# Mutations in a minibinder against a DUF6265 family protein

The target is a DUF6265 family protein from Phenylobacterium, and the sequence used may represent a single domain of it.

Target sequence: MLIAAIAAAALCASDADVAAFEWMSGTWIAERPGGAIVRETWTASNGRAMTGVGQTVREGRPAVTEFMTITAEPAGITFTAYPEGQEKTAFVLRPGGGEGAVFENLAHDFPQRVIYRPCGADLCARIEGRVNGEPKGEDWRFRRVGPPNGALPPQN

Starting minibinder, 91 residues: NLKKPLDSSKKATEFFDRKPDAAEVVRALIERLERSGSDDEKRYQIEVLREVLRLYDAGDYAGAARVVKDNFDALSPVAFIIMDKLEKKAQ

The predicted pose of the binder on its target:
């Protein structure tokens, strides 16, 4: 009984589990329909968190930015989006996602899933969920630009 | 790419339960954007939505849907609702 409780706590509490997402670190660019360029930059894990910045740029328009994190939380590994002018939204990692990561929030109106996975040398991302009862989704294929960067110096 | 819908309140739910057509949805979005103040992103969103209306009023529903798709990152996720209604109309 005590041994089972200790094992369960260890499965739920590991900060090192964020390091499993190092394959997302670096700077990534996706070209969009209509000519928008989406850039995402993710820092290397410091054992507790990865941070990301998304930028969408269209010629002649101001960039739109979004801050994101991947952190170890009591509910599990959590992707959190910080859209400008809106409340943050958290998505908890689903178990058994294979090579990638499926972050889910079934209470969110859309998306309910934020998905990242390796796709060759690229980073494939997807948002999906139900809109008016119908499944909808959108995909991005990001190519890496330059060596991994955006990593902060190690803490301490 | 994780922007929330313009309005996910119960009032938005009641609006969509009436099954508005694409032009009605677009007009409602423009009105909401105009009331929420002015910045360059909202101005761009309104420009896109007005072009959708112009094409809709001209009967070019496929063209209107293309404008929405080409601007998904500015309109997401309401773009899915608008495109569905336009594609249905184009049939």
């Amino acid at each position: 009984m005590l041994i089972a409780a200790i094992a369960a706590a260890a499965l739920c509490a590991s900060d090192a589990d964020v390091a499993a997402f190092e394959w997302m670190s670096g700077t990534w660019i996706a070209e969009r329909p209509g000519g928008a360029i989406v850039r995402e930059t993710w820092t290397a894990s410091n054992g507790r968190a990865m941070t990301g910045v998304g930028q969408t740029v269209r010629e002649g328009r101001p960039a739109v930015t979004e801050f994101m994190t991947i952190t170890a939380e009591p509910a599990g590994i959590t992707f959190t989006a910080y859209p400008e002018g809106q409340e943050k939204t958290a998505f908890v990692l689903r178990p058994g996602g294979g090579e990638g990561a499926v972050f889910e929030n079934l209470a969110h109106d859309f998306p309910q899933r934020v998905i990242y996975r390796p796709c060759g040398a690229d980073l494939c991302a997807r948002i999906e969920g139900r809109v008016n009862g119908e499944p909808k989704g959108e995909d991005w294929r990001f190519r890496r630009v330059g060596p991994p960067n955006g990593a902060l110096p190690p803490q301490n | 790419n994780l922007k929330k819908p313009l309005d996910s309140s119960k009032k938005a739910t009641e609006f969509f339960d009436r099954k508005p057509d694409a032009a009605e949805v677009v007009r409602a979005l423009i009105e909401r954007l105009e009331r929420s103040g002015s910045d360059d992103e909202k101005r761009y969103q309104i420009e896109v939505l007005r072009e959708v209306l112009r094409l809709y009023d001209a009967g070019d529903y496929a063209g209107a849907a293309r404008v929405v798709k080409d601007n998904f990152d500015a309109l997401s996720p309401v773009a899915f609702i608008i495109m569905d209604k336009l594609e249905k109309k184009a049939q």

The site combines hydrophobic strand residues, including F79, V114, I127 and W140, with charged side chains such as R32 and R61 and a loop running from H108 to P111. The binder meets it with an N-terminal loop and helices 3 to 5. All structures and binding effects described here are computed, and none has been tested by experiment. Each round mutates the working design, the best found up to that point.

## Round 1: K3L, K4Q, S76P and F80K

These four mutations are computed to be strongly unfavorable, and the starting design stays. In it, the binder's K4 hydrogen-bonds through its backbone to target Q86, and F80 in helix 5 rests against target F110, K136 and G137. Loop residues K3 and S76 make only glancing contact. The variant cannot be placed reliably, and no single mutation can be blamed.

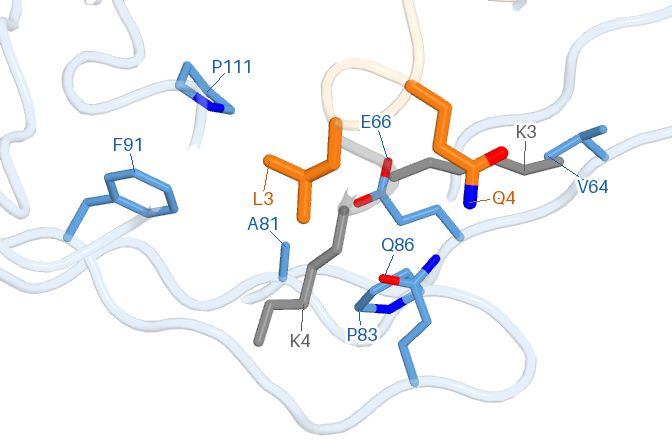
K3L and K4Q near target V64, P83 and Q86, with old side chains gray, new ones orange and target residues blue. Dashes in these pictures mark polar contacts in a single prediction; only those that persist from model to model count as bonds in the text.

## Round 2: S76M

S76M is predicted to strengthen binding greatly and enters the working design. Serine, in the loop before helix 5, only grazes target I127, whereas methionine lies against I127, E138 and W140. Its long, flexible, nonpolar side chain probably covers surface that serine cannot reach. Helix 3 also adjusts, with binder E41 replacing E47 as the salt-bridge partner of target R61.

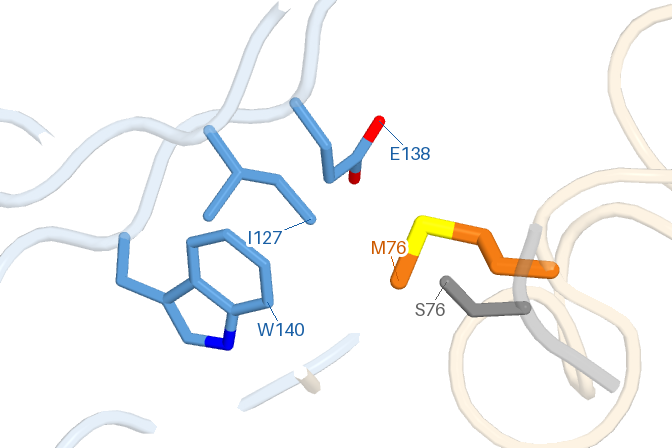
S76M with target I127, E138 and W140.

## Round 3: F80Y

The calculation strongly disfavors F80Y, so phenylalanine remains. Its ring sits among target F110, V131, K136 and G137, and with tyrosine the binding mode becomes uncertain. The added hydroxyl may lack room or a polar partner in this partly hydrophobic setting.

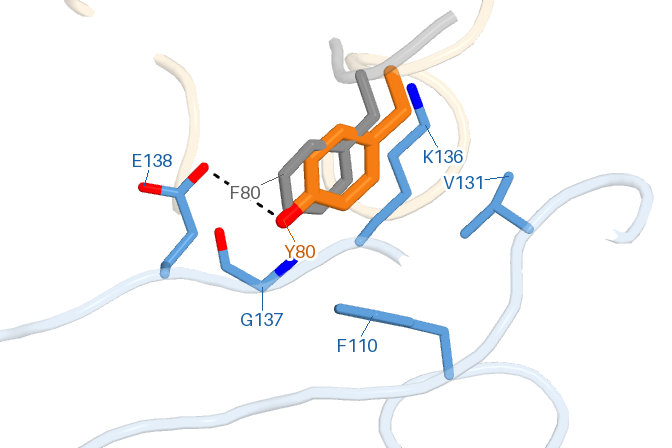
F80Y with target F110, V131, K136 and G137.

## Round 4: E41D

E41D leaves the score essentially unchanged and is not adopted. Both acids form a salt bridge from helix 3 to target R61, which suggests that this pairing tolerates a shorter side chain.

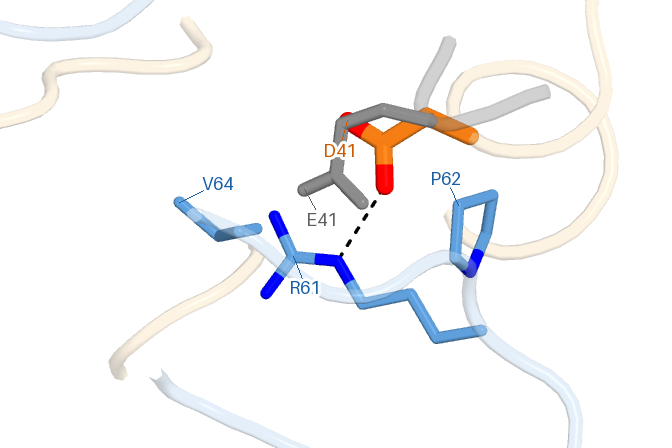
E41D with target R61, P62 and V64.

## Round 5: D40E

The binder mutation D40E is computed to be neutral, and aspartate stays. Either residue leans from helix 3 against target P62, so the extra methylene appears to add little.

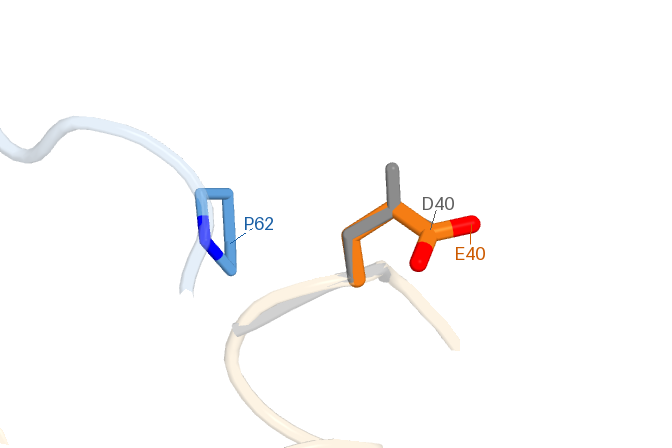
Binder D40E beside target P62.

## Round 6: D40W, A74G, F80M and I81E

This combination is far inferior by the score and is discarded. In the working design, D40 touches target P62, A74 brushes R61, F80 meets F110 and its neighbors, and I81 contacts V131 and N132. The variant has no dependable pose. Removing a ring and placing a charge beside a valine could both be costly, but their effects are not separated.

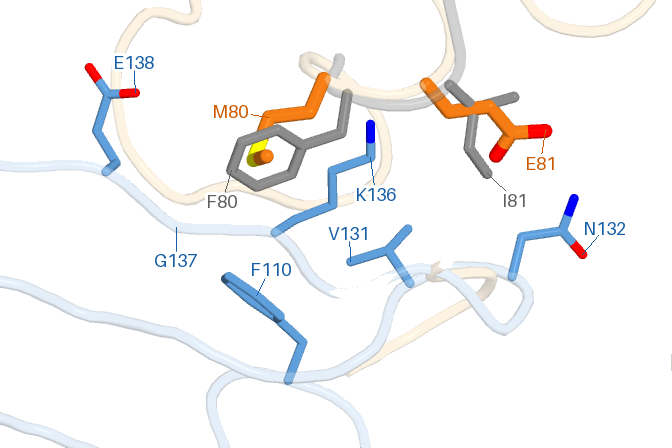
F80M and I81E laid onto the earlier design's pose, near target F110, V131, N132 and K136.

## Round 7: Y44F

Y44F is favored by the calculation and joins S76M in the working design. Both rings lie against target G60 and R61 from helix 3, so the hydroxyl appears dispensable. Elsewhere, binder N1 gains a hydrogen bond to target T56 and K3 reaches V64 and P83, while some contacts around helix 5 disappear. The unchanged local contacts do not explain the gain.

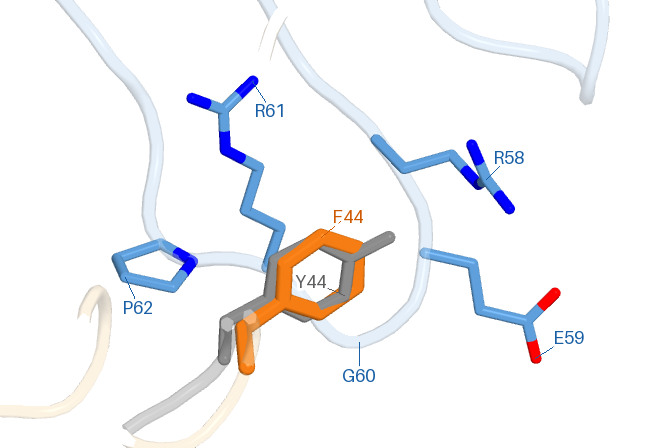
Y44F with target R58, G60 and R61.

## Round 8: E41A

E41A is predicted to weaken binding severely and is rejected. Glutamate lies along target R61 and forms a salt bridge with it, and the alanine variant yields no trustworthy complex. Since aspartate is tolerated in round 4, the charge probably matters more than the length.

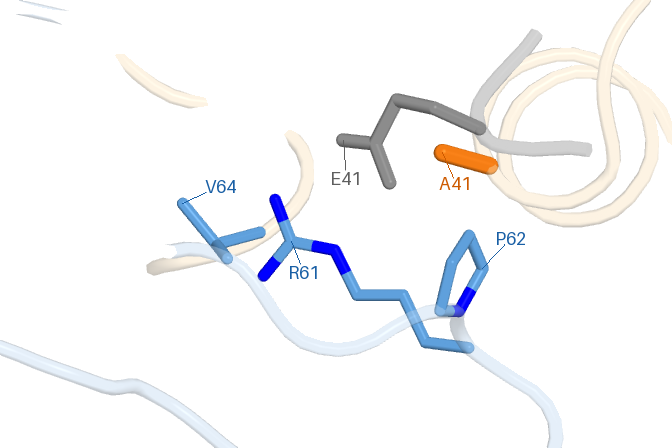
E41A laid onto the earlier design's pose, near target R61, P62 and V64.

## Round 9: D70P

The computed effect of D70P is strongly unfavorable, and aspartate is retained. From helix 4, D70 contacts target P33 and G34 and makes a backbone hydrogen bond with R58. Proline only skims these residues, and the binder's N-terminal loop loses hydrogen bonds to target T56 and E66. Proline's constrained backbone may disturb how the helix sits.

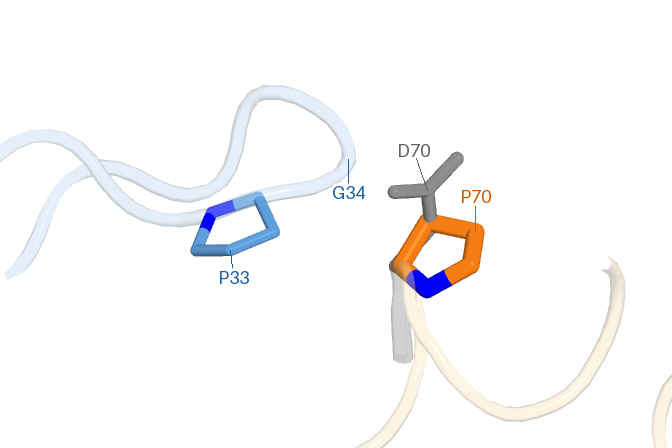
D70P with target P33 and G34.

## Round 10: F72Y

F72Y is heavily disfavored by the calculation and is dropped. Phenylalanine in helix 4 rests against target E138, while the tyrosine variant has no well-defined placement. That contact does little to explain so large a penalty, though the hydroxyl might disrupt local packing.

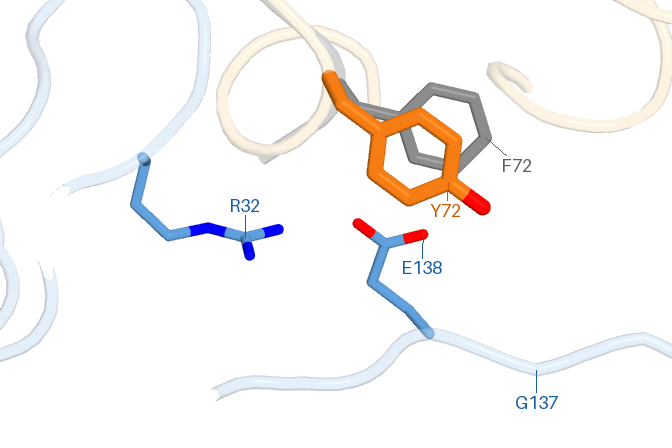
F72Y laid onto the earlier design's pose, near target R32, G137 and E138.

## Round 11: K4E

K4E makes no appreciable difference to predicted binding, and lysine stays. In the N-terminal loop, K4 hydrogen-bonds to target Q86 and H108 and forms a salt bridge with D109. Glutamate keeps no stable contact, and neighboring residues lose some as well. Gains elsewhere, including a hydrogen bond from binder T13 to target D109, may compensate.

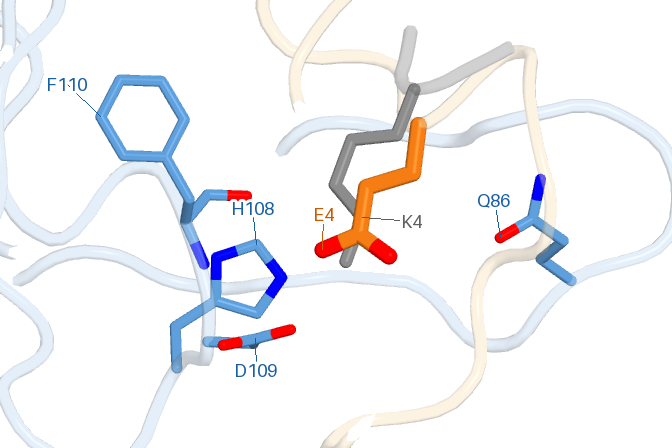
K4E with target Q86, H108 and D109.

## Round 12: P5R, F44Q, D70E and D73Q

Together these mutations are computed to be highly unfavorable, and none is kept. Beforehand, P5 grazes target Q86, F44 lies against G60 and R61, D70 meets P33 and G34, and D73 forms a salt bridge with R32. Afterward the pose is unresolved. Loss of the ring or of the salt bridge is a plausible but unisolated cause.

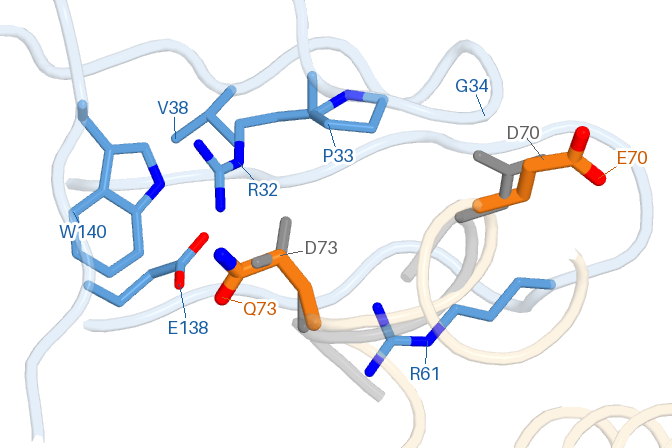
D73Q and D70E laid onto the earlier design's pose, near target R32, P33, G34 and E138.

## Round 13: F72R

By the score, F72R is far inferior, so phenylalanine again remains. Arginine might in principle pair with target E138, which F72 contacts, but no reliable complex emerges. Taken with F72Y, this suggests that the position prefers a wholly nonpolar side chain, perhaps for the binder's own packing.

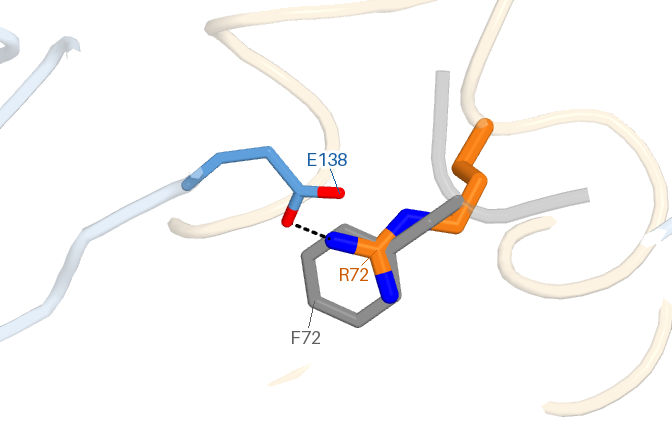
F72R beside target E138.

## Round 14: E14A, D17E, E41D and A74Q

This set is predicted to weaken binding substantially and is set aside. In helix 1, binder E14 and D17 engage target N132, but their replacements make no lasting contact. Position 41 loses its salt bridge to target R61, and Q74 only brushes R58 where alanine lay against R61. E41D alone is neutral in round 4, so the other mutations or the changed context probably contribute.

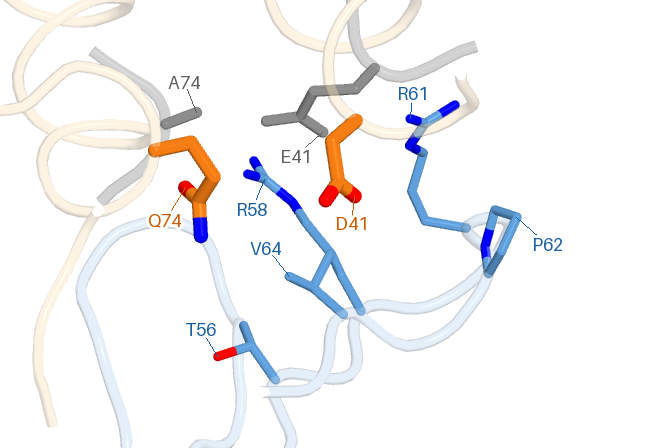
E41D and A74Q with target R58, R61, P62 and V64.

## Round 15: L2D, S8F, D40P and D73I

The calculation strongly disfavors this group, leaving the working design as it is. Binder L2 nestles among target F79, A81, P111, V114 and I127, while S8 hydrogen-bonds to D109, D40 touches P62 and D73 pairs with R32. The variant's placement is uncertain. Aspartate would suit the hydrophobic patch poorly, although any of the mutations may contribute.

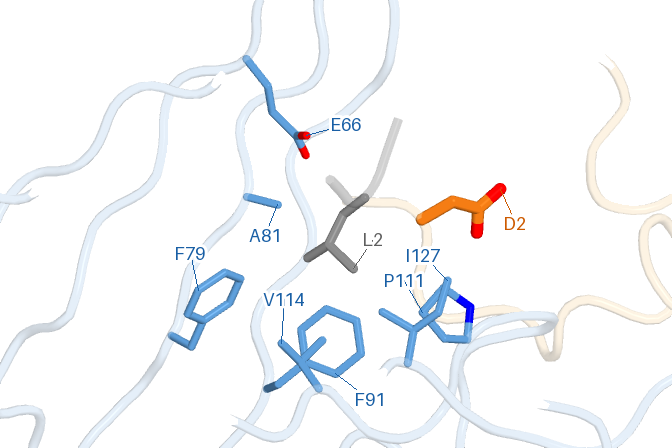
L2D laid onto the earlier design's pose, near target F79, A81, P111, V114 and I127.

## Round 16: N1M, K3V, S8L and K10N

These N-terminal loop mutations are computed to be favorable, and all four enter the working design. The pose shifts. M1 keeps the backbone hydrogen bond to target E40 and exchanges asparagine's bond to T56 for contact with Y116, A125, I127 and W140. V3 leaves lysine's place by target V64 and P83 to lie among F79, A81, F91, P111 and V114, largely replacing binder L2, which moves to V64.

L8 gives up serine's hydrogen bond to target D109, but N10 bonds to the backbone of A107 and D109 where lysine had no stable partner. Fuller hydrophobic coverage may explain the gain, though credit belongs to the set.

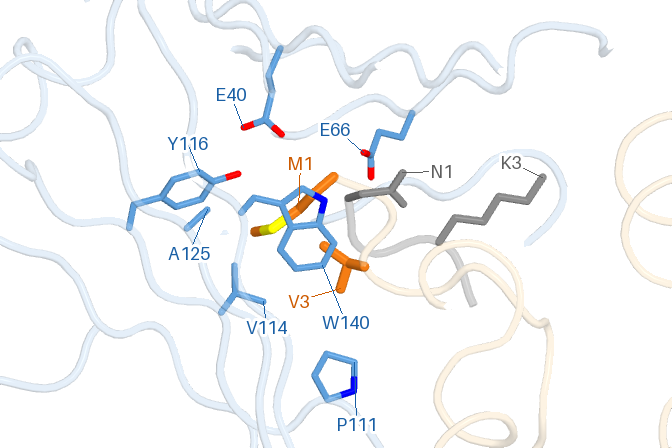
N1M and K3V with target E40, P111, V114, Y116, A125 and W140.

## Round 17: P5H, E41Q, D70E and I81L

The resulting variant is inferior by the score and is not carried forward. Binder E41, now paired with target R58, loses that salt bridge as glutamine. H5 makes only passing contact, as proline did, L81 still meets target V131, and E70 stays by G34 while adding a backbone hydrogen bond to R58. Binder V3 loses target F79 and V114. The missing charge is a possible cause, consistent with E41A.

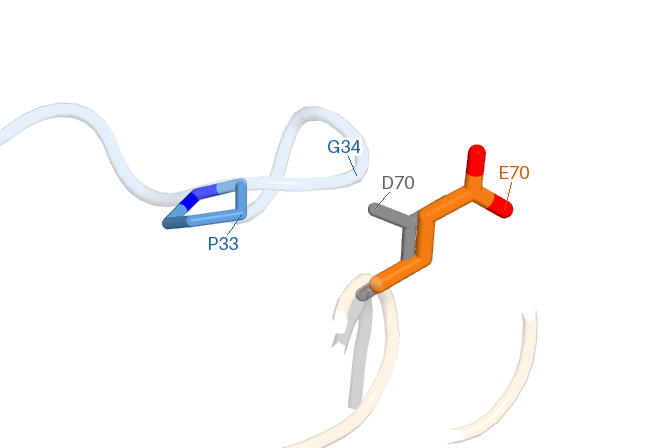
D70E with target P33 and G34.

## Round 18: L2F

L2F is predicted to weaken binding sharply, and leucine is retained. Leucine lies against target V64 and E66, with a backbone hydrogen bond to E66, whereas phenylalanine contacts W140 instead. Binder V3 loses target F79 and V114, and K4 loses P83, suggesting that the bulkier ring pulls the loop out of position.

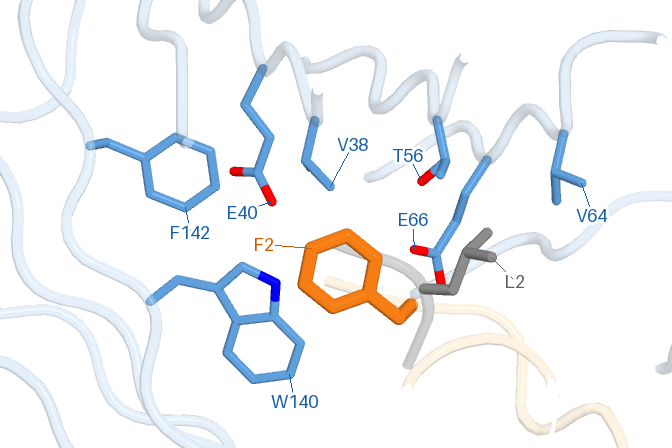
L2F with target V64, E66 and W140.

## The final design and what the target favors

The best design is that of round 16, carrying N1M, K3V, S8L, K10N, Y44F and S76M. It is far superior to the start by the score, and its interface is predicted with confidence.

Final sequence: MLVKPLDLSNKATEFFDRKPDAAEVVRALIERLERSGSDDEKRFQIEVLREVLRLYDAGDYAGAARVVKDNFDALMPVAFIIMDKLEKKAQ

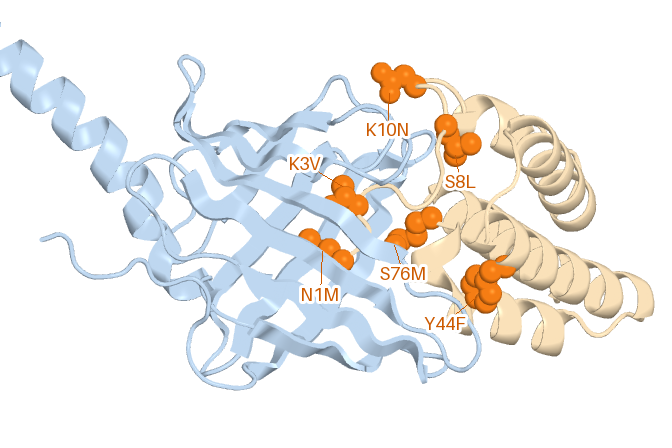
The final complex, with the target pale blue, the binder pale orange and side chains that differ from the start as orange spheres.

The predictions favor nonpolar side chains over the target's hydrophobic strands. The clearest case is methionine at binder position 76, against target I127 and W140. In the N-terminal loop, M1 covers target Y116 and W140, L2 lies by V64, and V3 occupies the patch around F79 and V114, although M1 and V3 are supported only as part of a group. Phenylalanine is preferred to tyrosine at binder positions 44, 72 and 80, with F44 beside target R61 and F80 against F110.

Around these contacts, the predictions favor an acid at binder position 41, near target R58 and R61. The final model also pairs binder D73 with target R32, E47 with R61 and D84 with K136, while binder N10 and T13 hydrogen-bond to target D109, though no single mutation tests these interactions. Glutamate is tolerated at binder positions 4 and 40 in the designs where it is tried. The substitutions to avoid, by the calculation, are phenylalanine at position 2, alanine at 41, proline at 70, tyrosine or arginine at 72, and tyrosine at 80.